Editing a minibinder against a bacterial MaoC-like protein

The target is a bacterial MaoC-like domain-containing protein, or possibly one domain of it: MTKPVDFEAIQIGDFIPSFVRTTHFAEWNRYAAVNDEFIPIHMDDEAGRAAGNQSGAFGMGNLRLAYLVNMLRAWIGDGGEIRSLTVKYRAMNQKGDQLSCIGEITGKEIVNGSQLVHLKVDVVSQDGQSTTPGEATVALA

The starting design is an 85-residue minibinder: SDAIQRIINKAKEILRKRGKTPVSEPEVLYKDPEGRALVKLLVRNKKGKIVTYLIDIISPKLFFLIEIEENGEEVVTLQQLTPND

Predicted complex (target, then binder):
Amino acid sequence: MTKPVDFEAIQIGDFIPSFVRTTHFAEWNRYAAVNDEFIPIHMDDEAGRAAGNQSGAFGMGNLRLAYLVNMLRAWIGDGGEIRSLTVKYRAMNQKGDQLSCIGEITGKEIVNGSQLVHLKVDVVSQDGQSTTPGEATVALA
Amino acid sequence: SDAIQRIINKAKEILRKRGKTPVSEPEVLYKDPEGRALVKLLVRNKKGKIVTYLIDIISPKLFFLIEIEENGEEVVTLQQLTPND
Repeated sequence: MTKPVDFEAIQIGDFIPSFVRTTHFAEWNRYAAVNDEFIPIHMDDEAGRAAGNQSGAFGMGNLRLAYLVNMLRAWIGDGGEIRSLTVKYRAMNQKGDQLSCIGEITGKEIVNGSQLVHLKVDVVSQDGQSTTPGEATVALA
Repeated sequence: SDAIQRIINKAKEILRKRGKTPVSEPEVLYKDPEGRALVKLLVRNKKGKIVTYLIDIISPKLFFLIEIEENGEEVVTLQQLTPND
């Protein structure tokens, strides 16, 4: 159970709690089934190689986006809202990659009574590769 | 319908702030009674090329804006409408 975020206590440069997943076919196939997103480059090694990934099938950008949503929602709680989240899909994630979601607070402000927090976000592989850099704005409860 | 139009207006606002100009009437490719919808929009990018972008509407106040940049890079924005939108 996480405590509600205290807007006044937030400092620029703070990192929020990470969300971490190691991914392979099981995680990709579960995501595909839940979201009806069956795309051969994520499911079949020959298709992945034909698309330019020598080790075969690779992970979805949309799955990494979902992981960032999980990180943000876990932090802000049920009463909070993700106002915006913009990312770029910059790298393929390989079988067995450990993906770590990162959120660094870059600003806070009150707009029309809403306590807004701005973050720089990414999903980083175990090798330190930036895969999904972006920014988010969330509203606290 | 009003909810879809509010979302389209917000998506256009986001695009214009990014230096991109919507150039077509929006085309609703799909919608259902629960408020899900998919909207196609033709957009002039920063290089002046007209490209297709998608607005994937999840609920009356929540959508994805899906852009393909000039270098092929996919940019995805998840956006929540506020009362001022």

The binder lays its fifth strand antiparallel to a target strand. Binder Glu74, Val76, Leu78 and Gln80 form backbone hydrogen bonds with target Tyr89, Val87, Leu85 and Arg83, respectively. Around this pairing, binder Arg18 and Thr77 hydrogen-bond to target Thr86, binder Glu73 forms a salt bridge with target Arg90, and binder Phe64 rests against Leu65 in a target helix.

All structures and binding effects here are computed, not measured. Each mutant is made from the working design, the best so far, and compared with it.

1. The first mutant changes glutamate 73 to leucine, leucine 78 to phenylalanine and glutamine 80 to glutamate. It is predicted to diminish binding sharply, and no reliable pose emerges. Leucine cannot keep the salt bridge to target Arg90, phenylalanine adds bulk beside target Leu85, and the new glutamate brings negative charge near target Glu81. Any of these could be responsible.

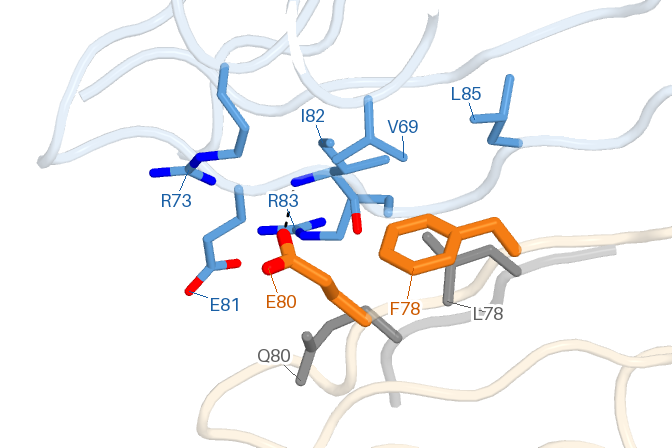
Leucine 78 to phenylalanine and glutamine 80 to glutamate near target Glu81, Arg83 and Leu85, with old side chains gray, new ones orange and target residues blue. In every panel, a dashed line is a polar contact in that particular model; the text follows the consensus of the predictions, so the two can differ.

2. Changing arginine 18 to lysine and glutamate 74 to aspartate is expected to hurt badly. Both edits preserve charge, yet the binder's placement becomes uncertain. Lysine may not reproduce the hydrogen bond from the binder's first helix to target Thr86, and the shorter aspartate offers less surface to target Tyr89.

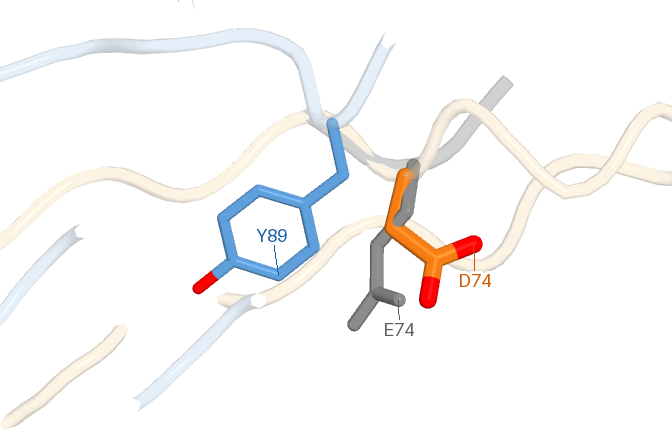
Glutamate 74 to aspartate beside target Tyr89.

3. Arginine 18 to leucine, together with valine 75 to alanine, is predicted to be very damaging. The model finds no dependable arrangement. Leucine's side chain cannot hydrogen-bond to target Thr86, while alanine has less to press against target Lys88 and suits a strand less well than valine.

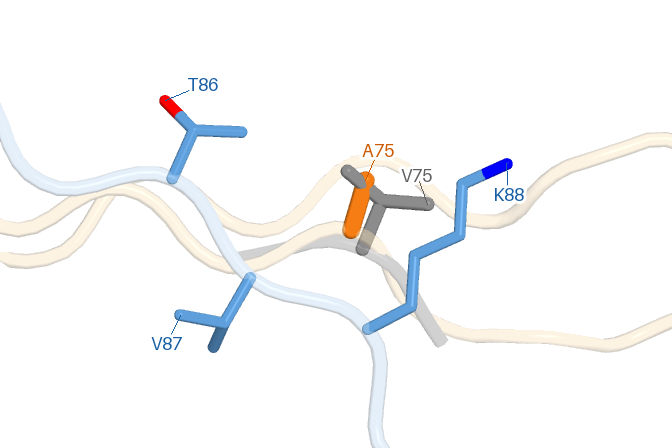
Valine 75 to alanine, with target Thr86, Val87 and Lys88.

4. A single edit, valine 76 to isoleucine, is predicted to boost binding. The residue keeps its backbone bond to target Val87 and its contact with Tyr89, and now also reaches target Leu65. One extra carbon probably improves nonpolar packing while preserving the branched shape that strands favor. This mutant becomes the working design.

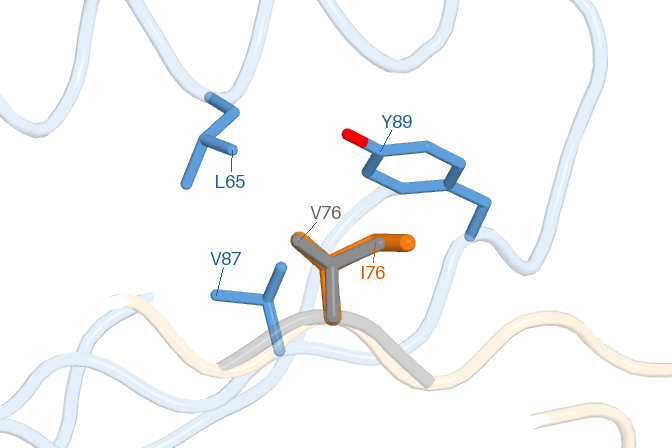
Valine 76 to isoleucine among target Leu65, Val87 and Tyr89.

5. This mutant changes phenylalanine 64 to arginine and isoleucine 76 back to valine, and is expected to hurt binding. Arg64, on the binder's fourth strand, still lies against target Leu65, but a charged side chain is probably a poorer partner for leucine. Val76 also gives up its contact with Leu65, so both edits may contribute. The working design keeps Phe64 and Ile76.

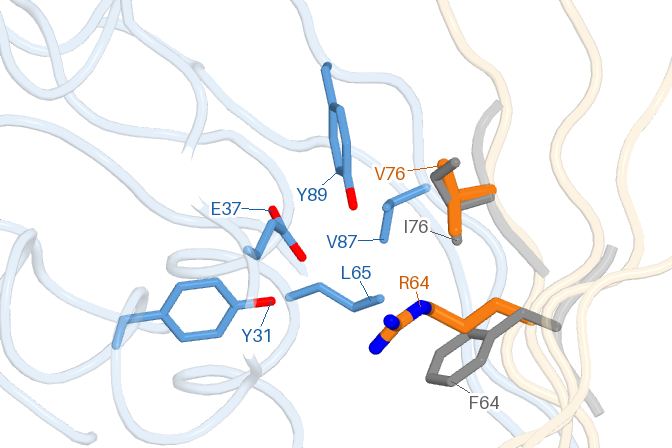
Phenylalanine 64 to arginine and isoleucine 76 to valine, with target Leu65, Val87 and Tyr89.

6. On its own, glutamate 73 to tyrosine is predicted to diminish binding greatly. No trustworthy pose remains. The glutamate pairs with Arg90 in a target loop, and a neutral ring cannot supply that charge, which suggests the salt bridge helps anchor this end of the strand.

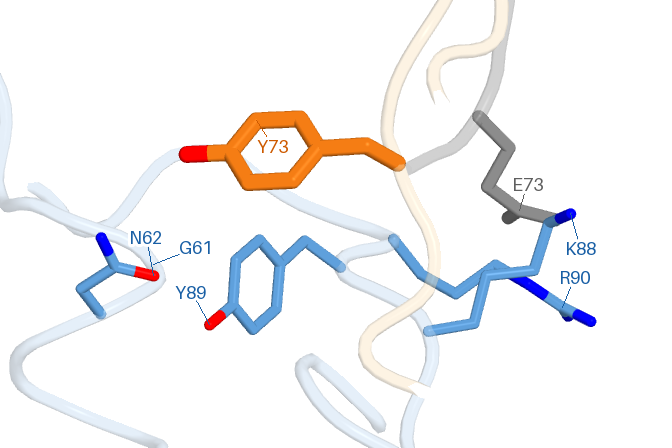
Glutamate 73 to tyrosine near target Lys88, Tyr89 and Arg90.

7. Next comes glutamine 79 to asparagine, which is predicted to be highly damaging. Gln79 hydrogen-bonds to the backbone of target Arg83. Asparagine carries the same amide on a chain one carbon shorter and may fall short, though the mutant's pose is too uncertain to confirm this.

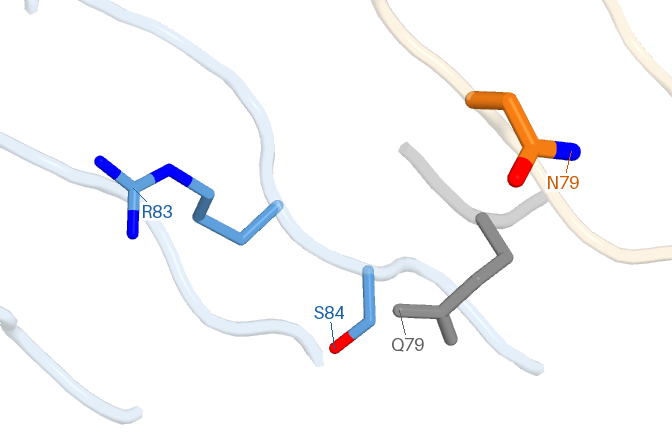
Glutamine 79 to asparagine beside target Arg83 and Ser84.

8. Combining glutamate 74 to alanine with glutamine 80 to leucine is expected to hurt severely, leaving the complex poorly defined. Alanine removes most of the side chain that lies on target Tyr89. Leucine puts a greasy group where glutamine meets the charged target residues Glu81 and Arg83. The two effects cannot be separated.

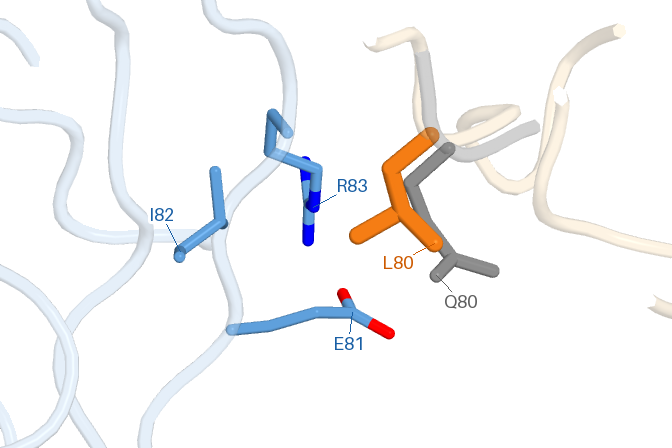
Glutamine 80 to leucine, overlaid on the earlier pose, with target Glu81, Ile82 and Arg83.

9. Glutamate 74 to lysine, paired with isoleucine 76 back to valine, is predicted to be advantageous. Lys74 keeps the backbone bond and packing with target Tyr89, while Val76 loses touch with target Leu65. Because this mutant differs from the starting design only at position 74, the lysine appears to deserve the credit. The contacts do not show why, although a long, positively charged side chain can suit an aromatic ring. Both edits carry forward.

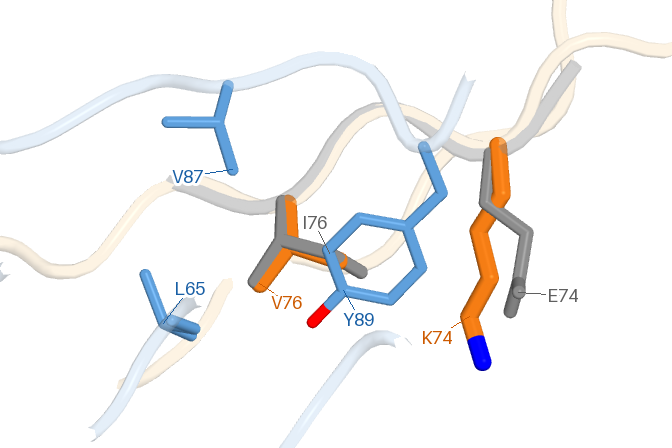
Glutamate 74 to lysine and isoleucine 76 to valine, with target Leu65, Val87 and Tyr89.

10. Three edits come together: proline 33 to glycine, leucine 42 to lysine and glutamine 80 to asparagine. They are expected to help. Asn80 retains the contacts with target Glu81 and Arg83 and adds a hydrogen bond to the backbone of target Ile82. Binder positions 33, in a loop, and 42, on the second strand, have no lasting target contact before or after. The new bond is a plausible explanation, but indirect effects of the other edits remain possible. All three enter the working design.

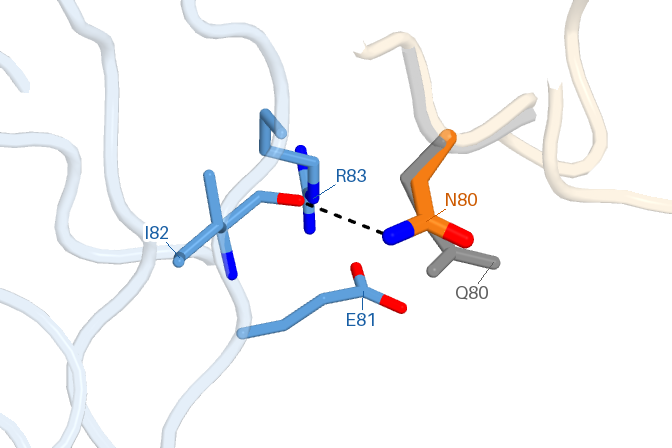
Glutamine 80 to asparagine beside target Glu81, Ile82 and Arg83.

11. A mutant with arginine 18 to tyrosine, lysine 61 to glutamine and phenylalanine 64 to tyrosine is predicted to diminish binding steeply. It cannot be placed with confidence. The edits replace the arginine that bonds to target Thr86, neutralize a loop lysine that only grazes target Glu81, and add a polar hydroxyl near target Leu65. Which matters most is unclear.

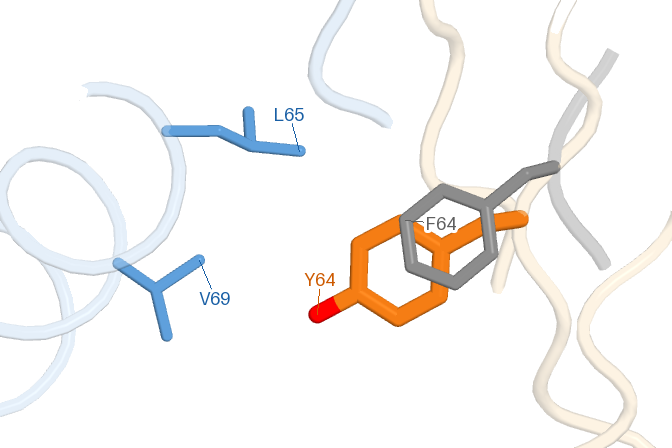
Phenylalanine 64 to tyrosine near target Leu65 and Val69.

12. Changing lysine 74 to arginine, valine 76 to asparagine and asparagine 80 to aspartate is predicted to be very damaging. The pose is again unresolved. Arginine keeps the positive charge beside target Tyr89, but Asn76 makes a nonpolar packing site polar, and Asp80 brings an acid close to target Glu81. Those two seem the likelier causes on chemical grounds.

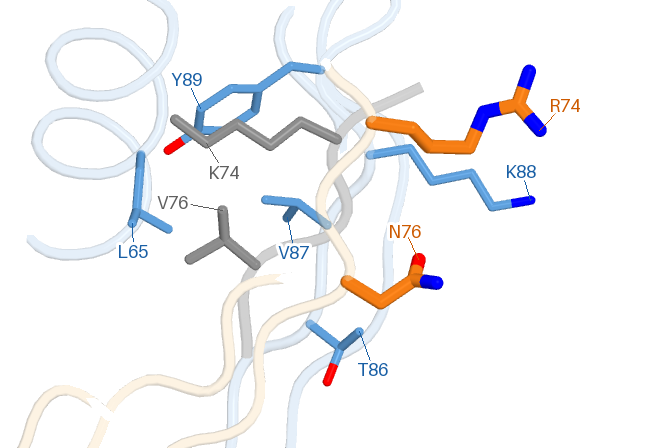
Lysine 74 to arginine and valine 76 to asparagine, overlaid on the earlier pose, with target Leu65, Val87 and Tyr89.

13. Lysine 74 back to glutamate, with glutamine 79 to phenylalanine, is expected to hurt considerably. The first edit undoes an earlier predicted gain, and the second removes the amide that bonds to the backbone of target Arg83. Earlier designs hold a pose with Glu74 and this mutant does not, which casts suspicion on the phenylalanine.

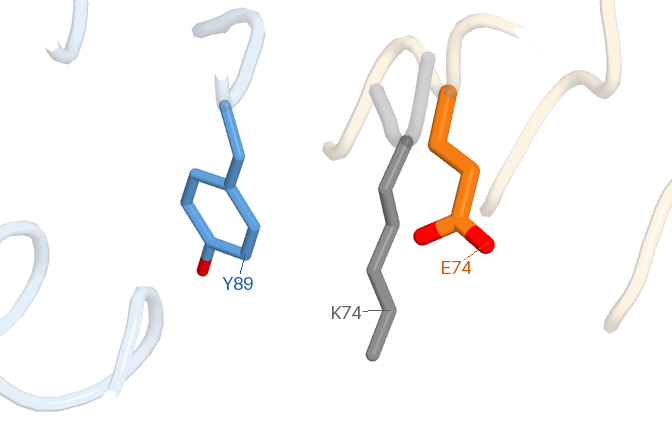
Lysine 74 to glutamate beside target Tyr89.

14. With leucine 78 to alanine and threonine 82 to valine, binding is predicted to diminish drastically, and no clear pose results. Leu78 bonds to target Leu85 through its backbone, which alanine could also do, so that contact does not explain the loss. The leucine may support the strand's shape, or binder Thr82, in a loop against target Arg83, may need its hydroxyl.

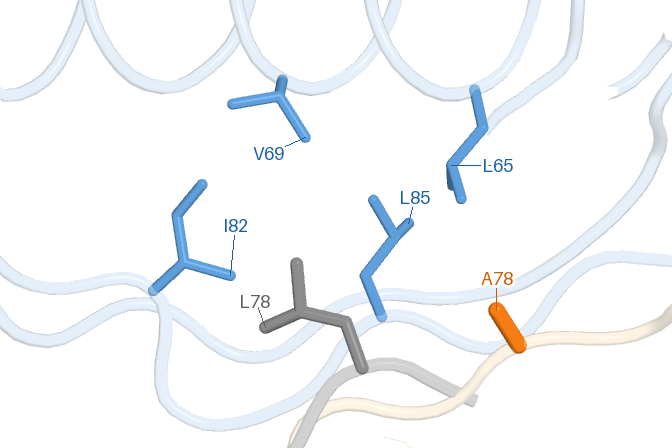
Leucine 78 to alanine, overlaid on the earlier pose, with target Leu65, Val69, Ile82 and Leu85.

15. This mutant carries arginine 18 to leucine, lysine 61 to methionine and leucine 78 to valine, a set predicted to be severely damaging. Its position on the target is uncertain. It gives up the side-chain bond from position 18 to target Thr86, removes a positive charge near target Glu81 and shortens the residue opposite target Leu85. No one edit can be blamed.

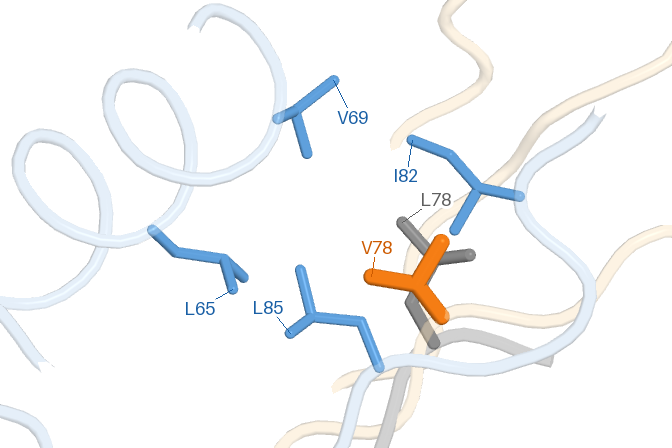
Leucine 78 to valine, with target Leu65, Val69, Ile82 and Leu85.

16. Asparagine 80 to aspartate, now alone, is expected to hurt greatly and leaves no credible pose. Aspartate has nearly the same shape, but it lacks the amide hydrogens that could bond to the backbone of target Ile82, and it may repel target Glu81. This edit could by itself account for the result of mutant 12.

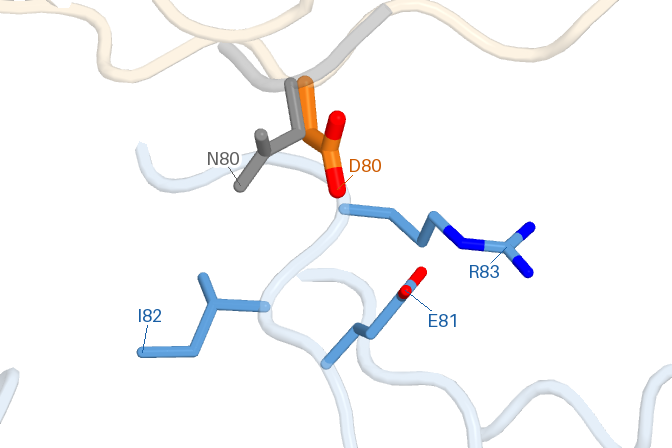
Asparagine 80 to aspartate beside target Glu81, Ile82 and Arg83.

17. Valine 75 to alanine, leucine 78 to asparagine and threonine 82 to phenylalanine are together predicted to diminish binding heavily. The model settles on no firm arrangement. Val75 by now only brushes target Thr86, Val87 and Lys88, but alanine and asparagine both favor strands less than the residues they replace. Phenylalanine might also crowd target Arg83.

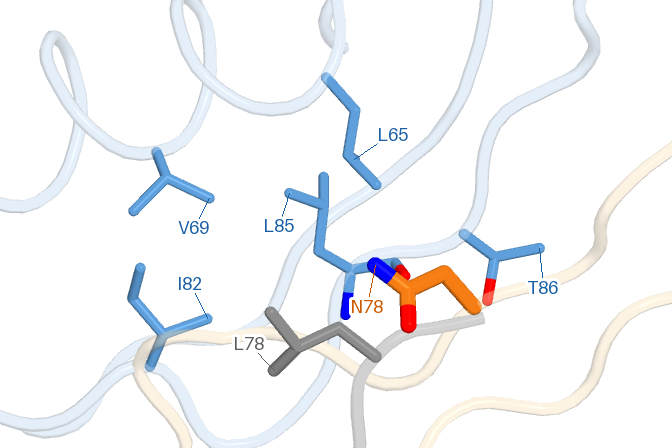
Leucine 78 to asparagine, overlaid on the earlier pose, with target Leu65, Val69, Ile82 and Leu85.

18. Glutamate 73 to tyrosine, applied to the current working design, is predicted to be highly damaging. As in mutant 6, the acid that pairs with target Arg90 is gone and the pose becomes unreliable. The edits adopted since then evidently do not compensate.

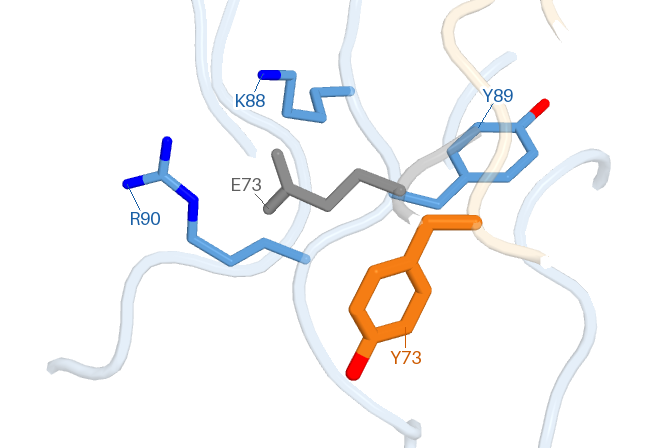
Glutamate 73 to tyrosine, with target Lys88, Tyr89 and Arg90.

The best design overall is mutant 10: SDAIQRIINKAKEILRKRGKTPVSEPEVLYKDGEGRALVKLKVRNKKGKIVTYLIDIISPKLFFLIEIEENGEKVVTLQNLTPND

It differs from the start by proline 33 to glycine, leucine 42 to lysine, glutamate 74 to lysine and glutamine 80 to asparagine. It is predicted to bind far better, with a confidently modelled interface.

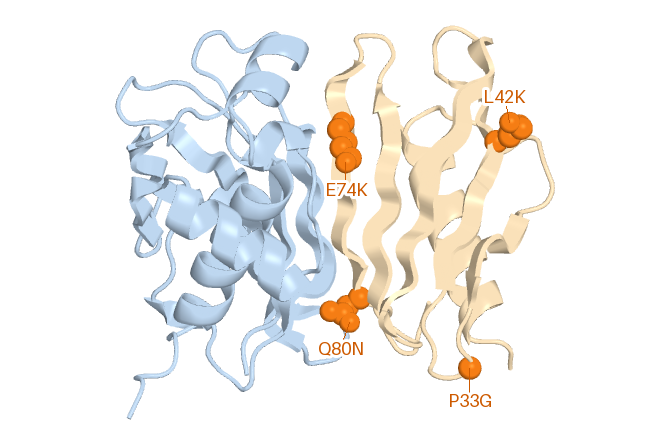
The final complex, with the target pale blue, the binder pale orange and side chains that differ from the start as orange spheres.

Against this target, the predictions favor a binder strand that pairs through positions 74, 76, 78 and 80 with the target's Arg83 to Tyr89 stretch. They favor an acid at binder position 73 for target Arg90, lysine at 74 against Tyr89, and a branched nonpolar residue at 76. Isoleucine outperforms valine there alongside Glu74, but is untested with Lys74. At the other end, they favor glutamine at 79 and a neutral amide at 80, both able to bond to the target backbone.

The best design also retains Arg18 and Thr77 for target Thr86, Phe64 for target Leu65, and Val75, Leu78 and Thr82. The case for these is weaker, since Thr77 is never edited and the rest change only in combination. The clearest things to avoid, according to the predictions, are replacing the acid at 73 with tyrosine, shortening the side chain at 79 and placing an acid at 80.